Student: The target is a YCII-related domain-containing protein: MSTEYNVVVFDKPNVDRLKVRSQHLAGIVSAVNSGVLTLGGAIYHDEAKTKFAGSTLQVAANSKQEVIDFLKTDVYYKEGIWDLDNAIIHPVGLAVRLPKKLDGVPDSFYNV

The starting antibody Fv is: VH: EVTLKESGPALVKPTQTLTLTCTFSGFTQSLSDIEVGWIRQPPGKALEWLANILTANEKAYNPSLKNRLTISKDTSKNQVVLTMTNMDPVDTATYYCARDFFGWFLVWGQGTMVTVSS VL: DIQMTQSPSSLSASVGDRVTITCLASEDINKALAWYQQKPGKAPKLLIYAAKYLQSGVPSRFSGSGSGTDYTLTISSLQPEDFATYYCQQSHDTEYTFGGGTKVEIK

Predicted starting complex, target first:
């Protein structure tokens, strides 16, 4: 049975994720639909949210290595955006998770 | 439910600057977390993408129009603003704003018709 | 930028017909493609995102397929309410482009 892992991965210095961001976003649809990716979003440098700093994820996996392998399939890893060597990856036990849909997100992202 | 509404002048004279506003309602997320695009459609013609404003205030513009376009967010007013300089009769079109999500436009405004003539 | 060539530009078909519309991208867009339906006087409506996934509320007679440069929208059994213009749109790079549209007319 899989465990959820909390992931924080920062971008490498002097990278521009914008060039591949649409590919990254299009590529996560199957991970969401299969239940592997249960949370995903951008990390910003500060509360102004004018500059990307990285990504935050929750990933369902059987080991930390499976999480790493999953992250390596992402275009952000393949194109040198994510500093995966310094990613923070820990198994978590969630006590609270609200079934809250985000505005305008397609229903198929919630059909797990 | 989430809605978008375009506003701006229906008539603009050649050489003037067009300013269009897209106002958001029914969103629980901050506009700084929401990506927005502008699309236009001349009467009887195809859709033409104009600009996007992304999270982190990153912007992308149609390369054929980039010198004439400026897009910005005003998060305090839940508005996105498009400015297009040096308007010409060929720019007569219906202008739409839309919520961009993963590269596709999920929610569109009703559109606003802008006519450019003397 | 990436050019999207949509064909045919128009077609006429009968209720119940299978209709196929194609989009050809000038380079590999890795399924970063959406399909929209637009009825006269109305804003476009998203039908299909990421090449193959139906948006909520879209009838199952609509389907999308394709990869690389070649993409297809199929209406398996055309209904009278499907009379509209259809557009594809790529989002592979940050500079989006639409196809030229396909007008579907019911005989």
């Amino acid at each position: 049975m899989s465990t959820e892992y909390n992931v924080v991965v920062f971008d490498k210095p002097n990278v521009d994720r914008l060039k591949v961001r649409s590919q990254h976003l299009a590529g996560i649809v199957s991970a969401v639909n299969s239940g592997v990716l249960t949370l995903g979003g951008a990390i910003y440098h500060d509360e102004a949210k004018t500059k990307f700093a990285g990504s935050t994820l929750q990933v369902a996996a059987n080991s930390k290595q499976e999480v790493i392998d999953f992250l390596k399939t992402d275009v952000y890893y393949k194109e040198g955006i994510w500093d995966l060597d310094n990613a923070i990856i820990h198994p978590v036990g969630l006590a609270v998770r609200l079934p809250k849909k985000l505005d305008g997100v397609p229903d198929s992202f919630y059909n797990v | 439910e989430v809605t978008l509404k375009e506003s701006g002048p229906a008539l603009v004279k050649p050489t003037q600057t067009l300013t269009l506003t897209c106002t958001f309602s029914g969103f629980t997320q901050s506009l700084s977390d929401i990506e927005v695009g502008w699309i236009r459609q001349p009467p009887g013609k195809a859709l033409e993408w104009l600009a996007n404003i992304l999270t982190a205030n990153e912007k992308a513009y149609n390369p054929s129009l980039k010198n004439r376009l400026t897009i910005s967010k005003d998060t305090s007013k839940n508005q996105v603003v498009l400015t297009m300089t040096n308007m010409d009769p060929v720019d007569t079109a219906t202008y739409y704003c839309a919520r961009d999500f993963f590269g596709w436009f999920l929610v569109w405004g009703q559109g606003t018709m802008v006519t450019v003539s003397s | 930028d990436i050019q999207m060539t949509q064909s045919p530009s128009s077609l006429s078909a009968s209720v119940g017909d299978r209709v196929t519309i194609t989009c050809l991208a000038s380079e590999d867009i890795n399924k970063a493609l959406a399909w929209y339906q637009q009825k006269p006087g109305k804003a476009p409506k998203l039908l299909i995102y990421a090449a193959k996934y139906l948006q909520s509320g879209v009838p199952s007679r609509f389907s999308g397929s394709g990869s690389g440069t070649d993409y297809t929208l199929t209406i398996s059994s055309l209904q009278p309410e499907d009379f509209a213009t259809y557009y594809c749109q790529q989002s592979h790079d940050t500079e989006y482009t639409f196809g030229g549209g396909t007008k579907v007319e019911i005989k």

Tutor: Every structure and binding outcome here is a computed prediction, not a measurement.

Student: Numbering each chain sequentially, if the binder carried light Q55V, would its binding get stronger?

Tutor: Yes, it is predicted to get stronger. In CDR-L2, Gln55 only grazes target Pro106, and valine grazes Ser108 as well. Nearby, light Ala50 gains packing against target Val29 and light Tyr53 against Asn33, while light Tyr49 loses it against Pro106. The benefit may come from the loop settling differently. This mutant becomes the current lead.

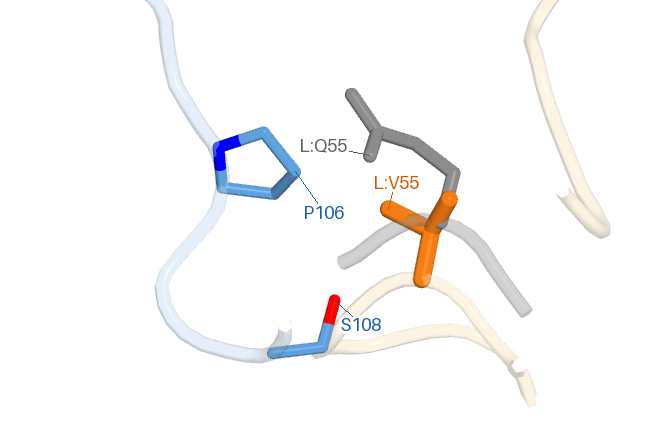
Light Q55V beside target Pro106 and Ser108, with the old side chain gray, the new one orange and target residues blue. Throughout, dashed lines are the polar contacts of just the one model drawn; the description keeps to bonds found in a majority of the models.

Student: Would light A32I help or hurt the interaction?

Tutor: Neither, really, by prediction. Ala32 in CDR-L1 just reaches target Ala26, whereas isoleucine rests against Gln23 and Ala26. However, light Ala50 loses target Val29, which may cancel the gain. The lead stays.

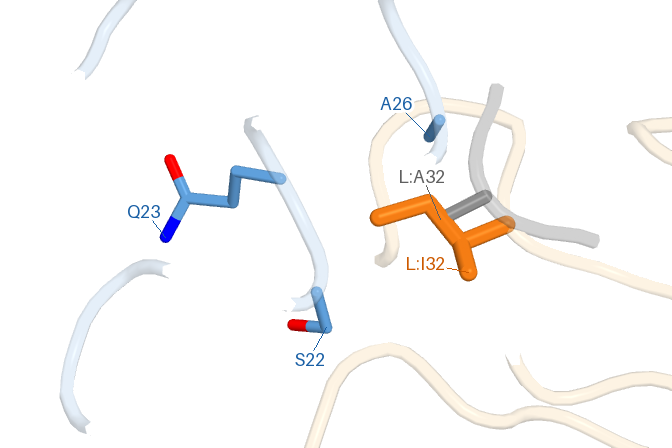
Light A32I with target Ser22, Gln23 and Ala26.

Student: Say whether heavy A56E hurts or helps binding.

Tutor: It hurts predicted binding badly and is dropped. Ala56 in CDR-H2 nestles against target Thr50 and Phe52. The mutant cannot be placed reliably, so its contacts are unknown, but a long, charged side chain plausibly fits poorly where a methyl group sits.

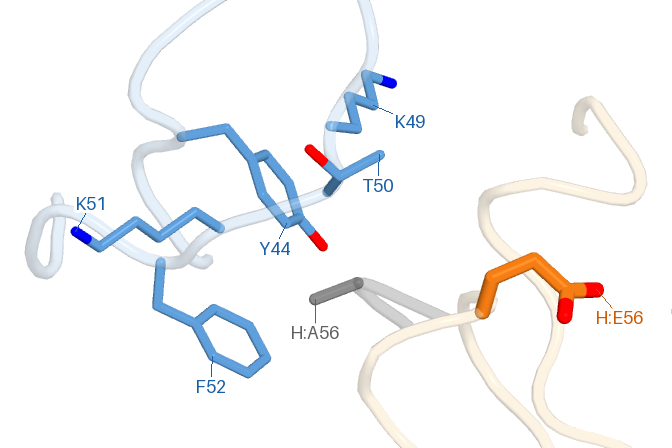
Heavy A56E laid onto the earlier design's pose, with target Tyr44, Lys49, Thr50, Lys51 and Phe52.

Student: If the binder carried heavy G103V, would it bind more strongly?

Tutor: Yes, much more strongly in the predictions. Gly103 in CDR-H3 has no side chain and makes no consistent contact. Valine lies against Ser22, Leu25 and Ala26 on a target helix, probably filling an empty space with nonpolar surface. Among other shifts, light Tyr49 gains a hydrogen bond to target Asn33, while the light Leu54 backbone loses one to Ser108. This is now the current lead.

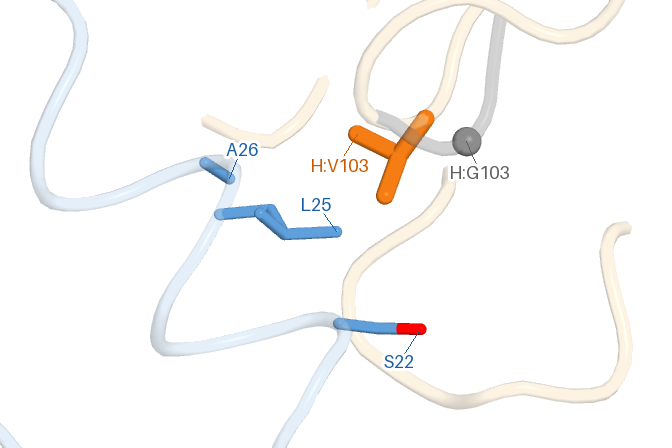
Heavy G103V with target Ser22, Leu25 and Ala26.

Student: Would heavy D33E together with light S91G help or hurt?

Tutor: Neither, as modelled. Either acid at heavy 33, in CDR-H1, forms a salt bridge with target Lys49, and light 91, in CDR-L3, skims target Ser22 before and after. Heavy Val103 loses its packing against target Ala26 with no evident net cost. Neither swap is kept.

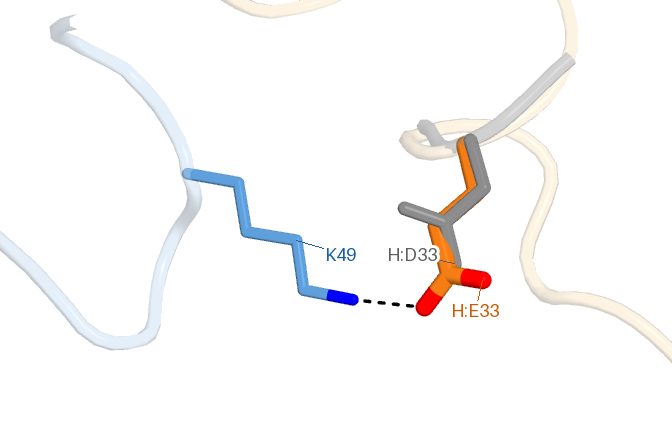
Heavy D33E with target Lys49.

Student: Say whether light A32I hurts or helps on the current lead.

Tutor: This time it is predicted to hurt, so alanine stays. Isoleucine again meets target Gln23 and Ala26, and light Ala50 again loses Val29. Now heavy Val103 also loses target Ala26, and light Tyr49 its bond to Asn33, though the light Ser91 backbone gains one to Ser22. Isoleucine and the new valine may compete for space, which would explain why the same swap fares differently.

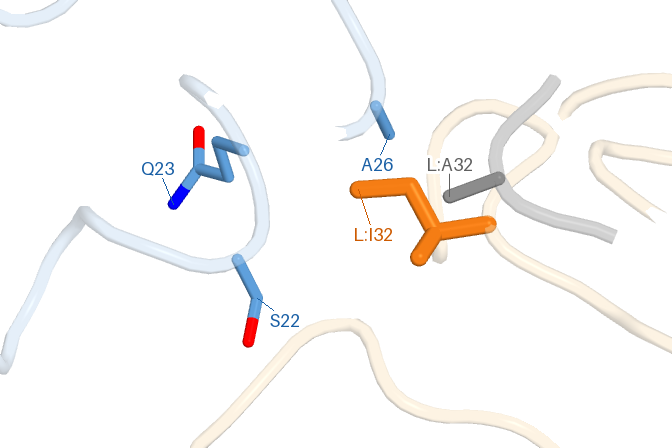
Light A32I beside target Ser22, Gln23 and Ala26.

Student: If the binder carried light H92Y, would binding get stronger?

Tutor: No, predicted binding stays about the same. His92 in CDR-L3 already leans on target Gln23; tyrosine keeps that contact and adds a hydrogen bond. Backbone bonds also appear elsewhere, while heavy Leu106 loses target Phe109. New hydrogen bonds often just replace bonds to water, which may apply here. The lead is unchanged.

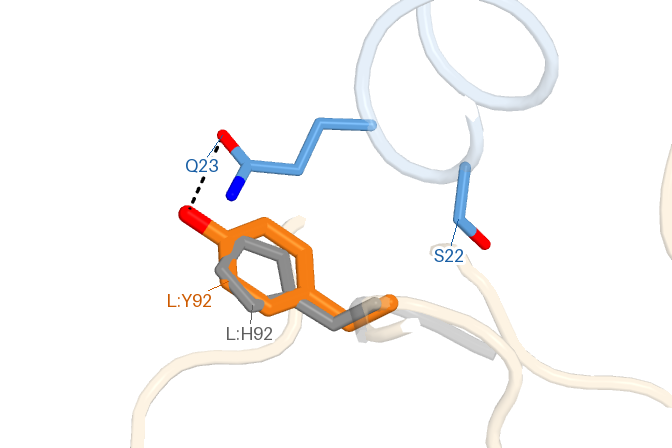
Light H92Y with target Ser22 and Gln23.

Student: Would heavy T55L help or hurt?

Tutor: It is predicted to help. Thr55 in CDR-H2 hydrogen-bonds to target Tyr44, and leucine trades that for packing against Phe52. Covering an aromatic ring with a hydrophobic side chain seems worth more than the polar link. Elsewhere, the light Asp93 backbone gains a bond to target Ser22, while heavy Val2 and Leu106 lose some packing. This mutant becomes the current lead.

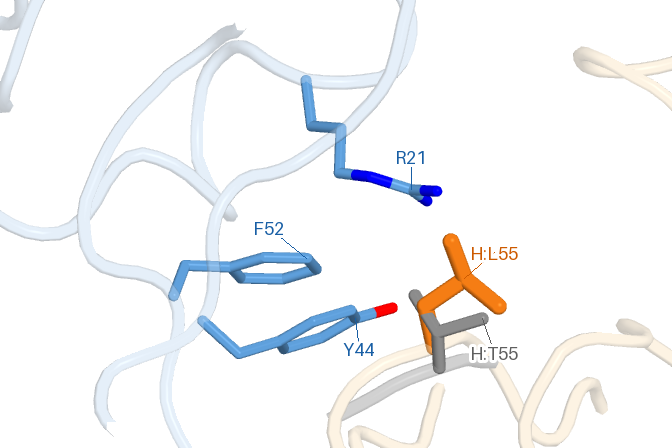
Heavy T55L with target Arg21, Tyr44 and Phe52.

Student: Say whether heavy V103Y hurts or helps.

Tutor: It hurts, with a large predicted loss. Valine fits against target Ser22, Leu25 and Ala26, but tyrosine retains only Leu25, and new light-chain backbone bonds to Ser22 do not compensate. Since glycine also fares far worse than valine, this spot appears to need filling with something compact. Valine stays.

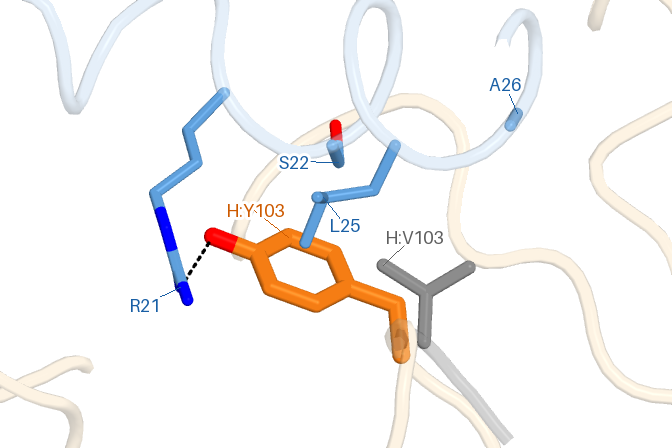
Heavy V103Y with target Arg21, Ser22, Leu25 and Ala26.

Student: If the binder carried heavy L54Q and light Y53V, would binding get stronger?

Tutor: No, it is expected to weaken instead. Heavy Leu54 in CDR-H2 brushes target Leu18 and Arg21, and glutamine hydrogen-bonds to Arg21. Light Tyr53 in CDR-L2 covers target Val29 and Asn33, which the shorter valine hardly reaches. Heavy Phe102 also loses target Leu25 and Val29. Lost packing is a likely cause, but neither swap can be blamed alone. Both are dropped.

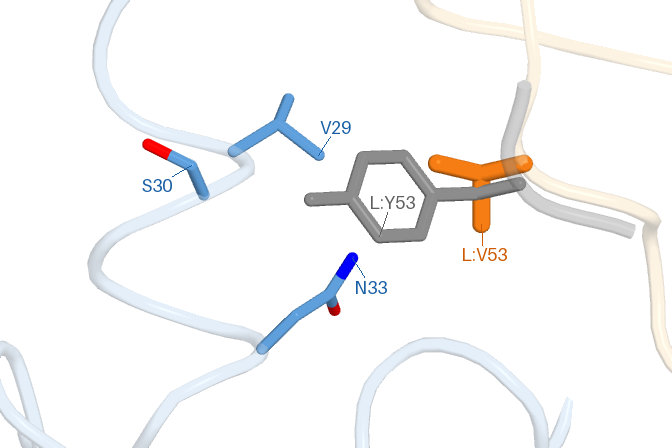
Light Y53V with target Val29, Ser30 and Asn33.

Student: Would light D93Q help or hurt?

Tutor: Neither, really, in the predictions. Asp93 in CDR-L3 bonds to target Ser22 through its backbone. With glutamine that fades to a faint touch, while light Thr94 gains a hydrogen bond to the backbone of target Leu18. It looks like an even trade, and the lead stays.

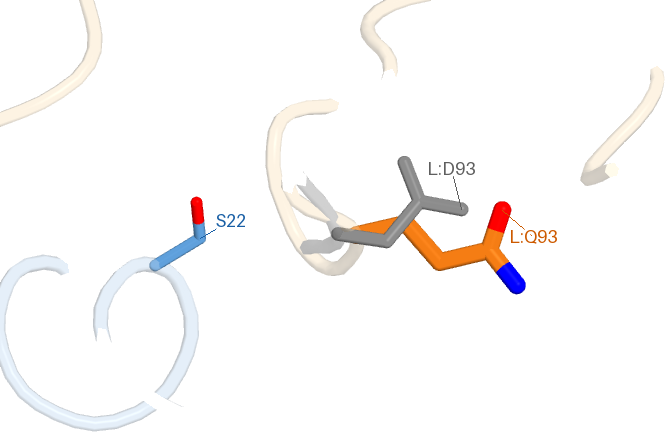
Light D93Q with target Ser22.

Student: Say whether heavy D33E alone hurts or helps.

Tutor: Neither, as computed. The salt bridge to target Lys49 survives the longer side chain, perhaps because lysine is flexible enough to meet either acid. Aspartate stays.

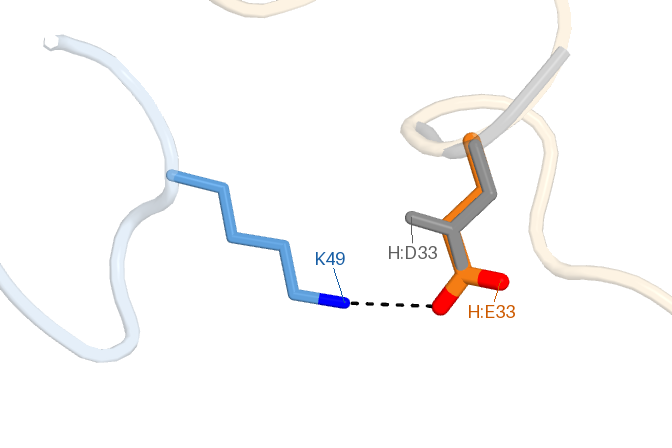
Heavy D33E beside target Lys49.

Student: If the binder carried light H92F, would it bind more strongly?

Tutor: No, modelled binding stays about level. Phenylalanine rests on target Gln23 as histidine does, and a hydrogen bond forms between the backbones. With tyrosine also neutral, these rings seem interchangeable here. Histidine is retained.

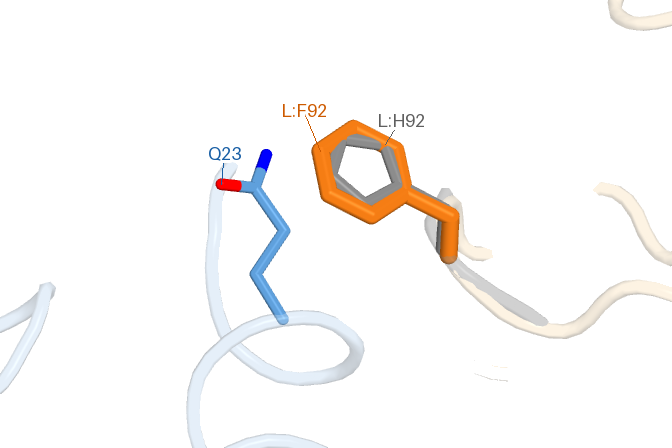
Light H92F with target Gln23.

Student: Would light S56H help or hurt?

Tutor: Neither, according to the predictions. Ser56 in CDR-L2 lightly touches target Pro106, Asp107 and Ser108. Histidine packs against Ser108 and bonds to it through its own backbone, and heavy Val2 regains target Gly104. Heavy Phe102 loses target Leu25, though, possibly offsetting those gains. The swap is not kept.

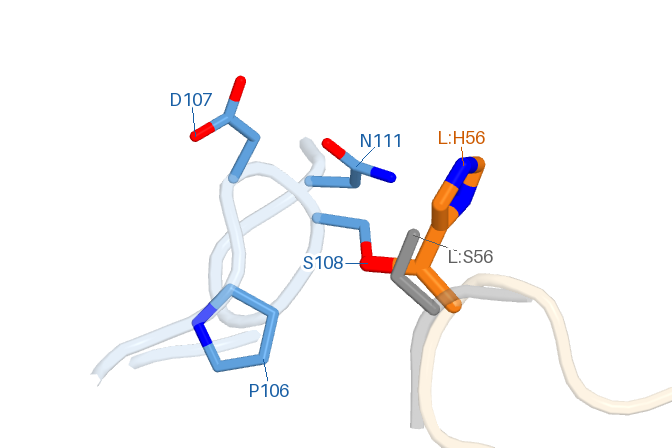
Light S56H with target Pro106, Asp107, Ser108 and Asn111.

Student: Say whether heavy L54Y hurts or helps.

Tutor: It hurts predicted binding, so leucine stays. Leucine has glancing contact with target Leu18 and Arg21, and tyrosine only with Arg21. So small a difference does not really explain the loss.

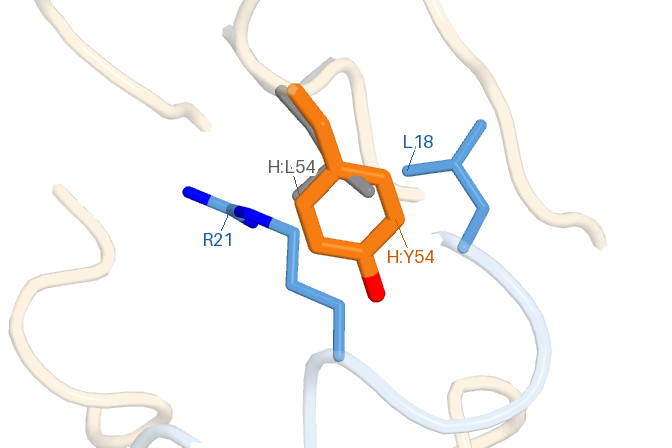
Heavy L54Y with target Leu18 and Arg21.

Student: If the binder carried heavy F101Y and heavy F102L, would binding get stronger?

Tutor: Yes, it is predicted to strengthen. In CDR-H3, Tyr101 keeps phenylalanine's packing against target Leu102, Val105 and Phe109, and adds packing and a hydrogen bond with Tyr110. Heavy Phe102 spans target Leu25, Ile28, Val29 and Phe109, whereas leucine holds only Leu25. Heavy Val2 also regains target Gly104. The added hydroxyl is a plausible contributor, but neither swap is tested alone, so the credit belongs to the pair. Both join the current lead.

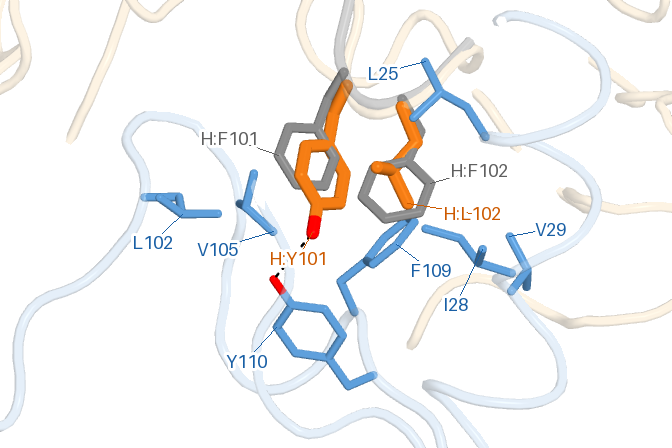
Heavy F101Y and F102L with target Leu25, Ile28, Val29, Leu102, Val105, Phe109 and Tyr110.

Student: Which design is best overall?

Tutor: The one carrying light Q55V and heavy T55L, F101Y, F102L and G103V. Its interface is modelled with confidence, and it is predicted to bind far better than the start. Its sequence is: VH: EVTLKESGPALVKPTQTLTLTCTFSGFTQSLSDIEVGWIRQPPGKALEWLANILLANEKAYNPSLKNRLTISKDTSKNQVVLTMTNMDPVDTATYYCARDYLVWFLVWGQGTMVTVSS VL: DIQMTQSPSSLSASVGDRVTITCLASEDINKALAWYQQKPGKAPKLLIYAAKYLVSGVPSRFSGSGSGTDYTLTISSLQPEDFATYYCQQSHDTEYTFGGGTKVEIK

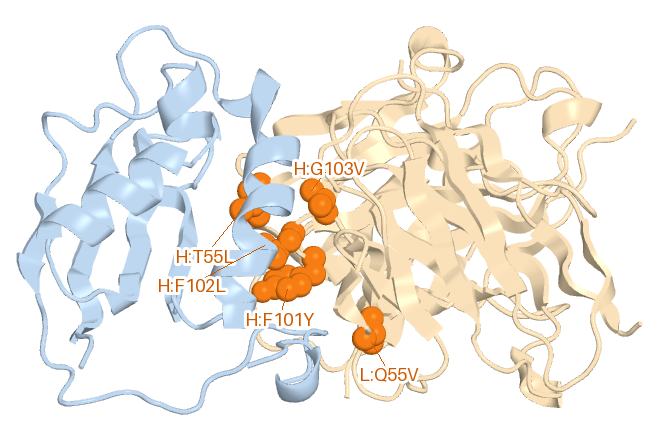
The whole final complex, with the target pale blue, the binder pale orange and side chains that differ from the start as orange spheres.

Student: What does this target want from a binder?

Tutor: The predictions favor well-fitted nonpolar packing against the target helix running through Ser22, Leu25, Ala26 and Val29, above all from a compact valine at heavy 103. They also favor leucine at heavy 55 and a small alanine at heavy 56 beside target Phe52, valine at light 55, and heavy Tyr101 paired with heavy Leu102, the tyrosine reaching target Phe109 and Tyr110.

Around these, the best model keeps aromatic light Tyr49 and Tyr53 at target Val29 and Asn33, and acidic heavy Asp33 and Glu35 opposite target Lys49 and Arg21. Heavy Thr28, Gln29 and Arg99 hydrogen-bond with target Asp103, although no mutant tests those bonds.

The predictions disfavor glycine or tyrosine at heavy 103, glutamate at heavy 56, tyrosine at heavy 54, heavy L54Q combined with light Y53V, and isoleucine at light 32 once heavy Val103 is present. Extra contacts at light 56 or 92 bring no clear predicted gain, so judge a swap by what happens across the whole interface.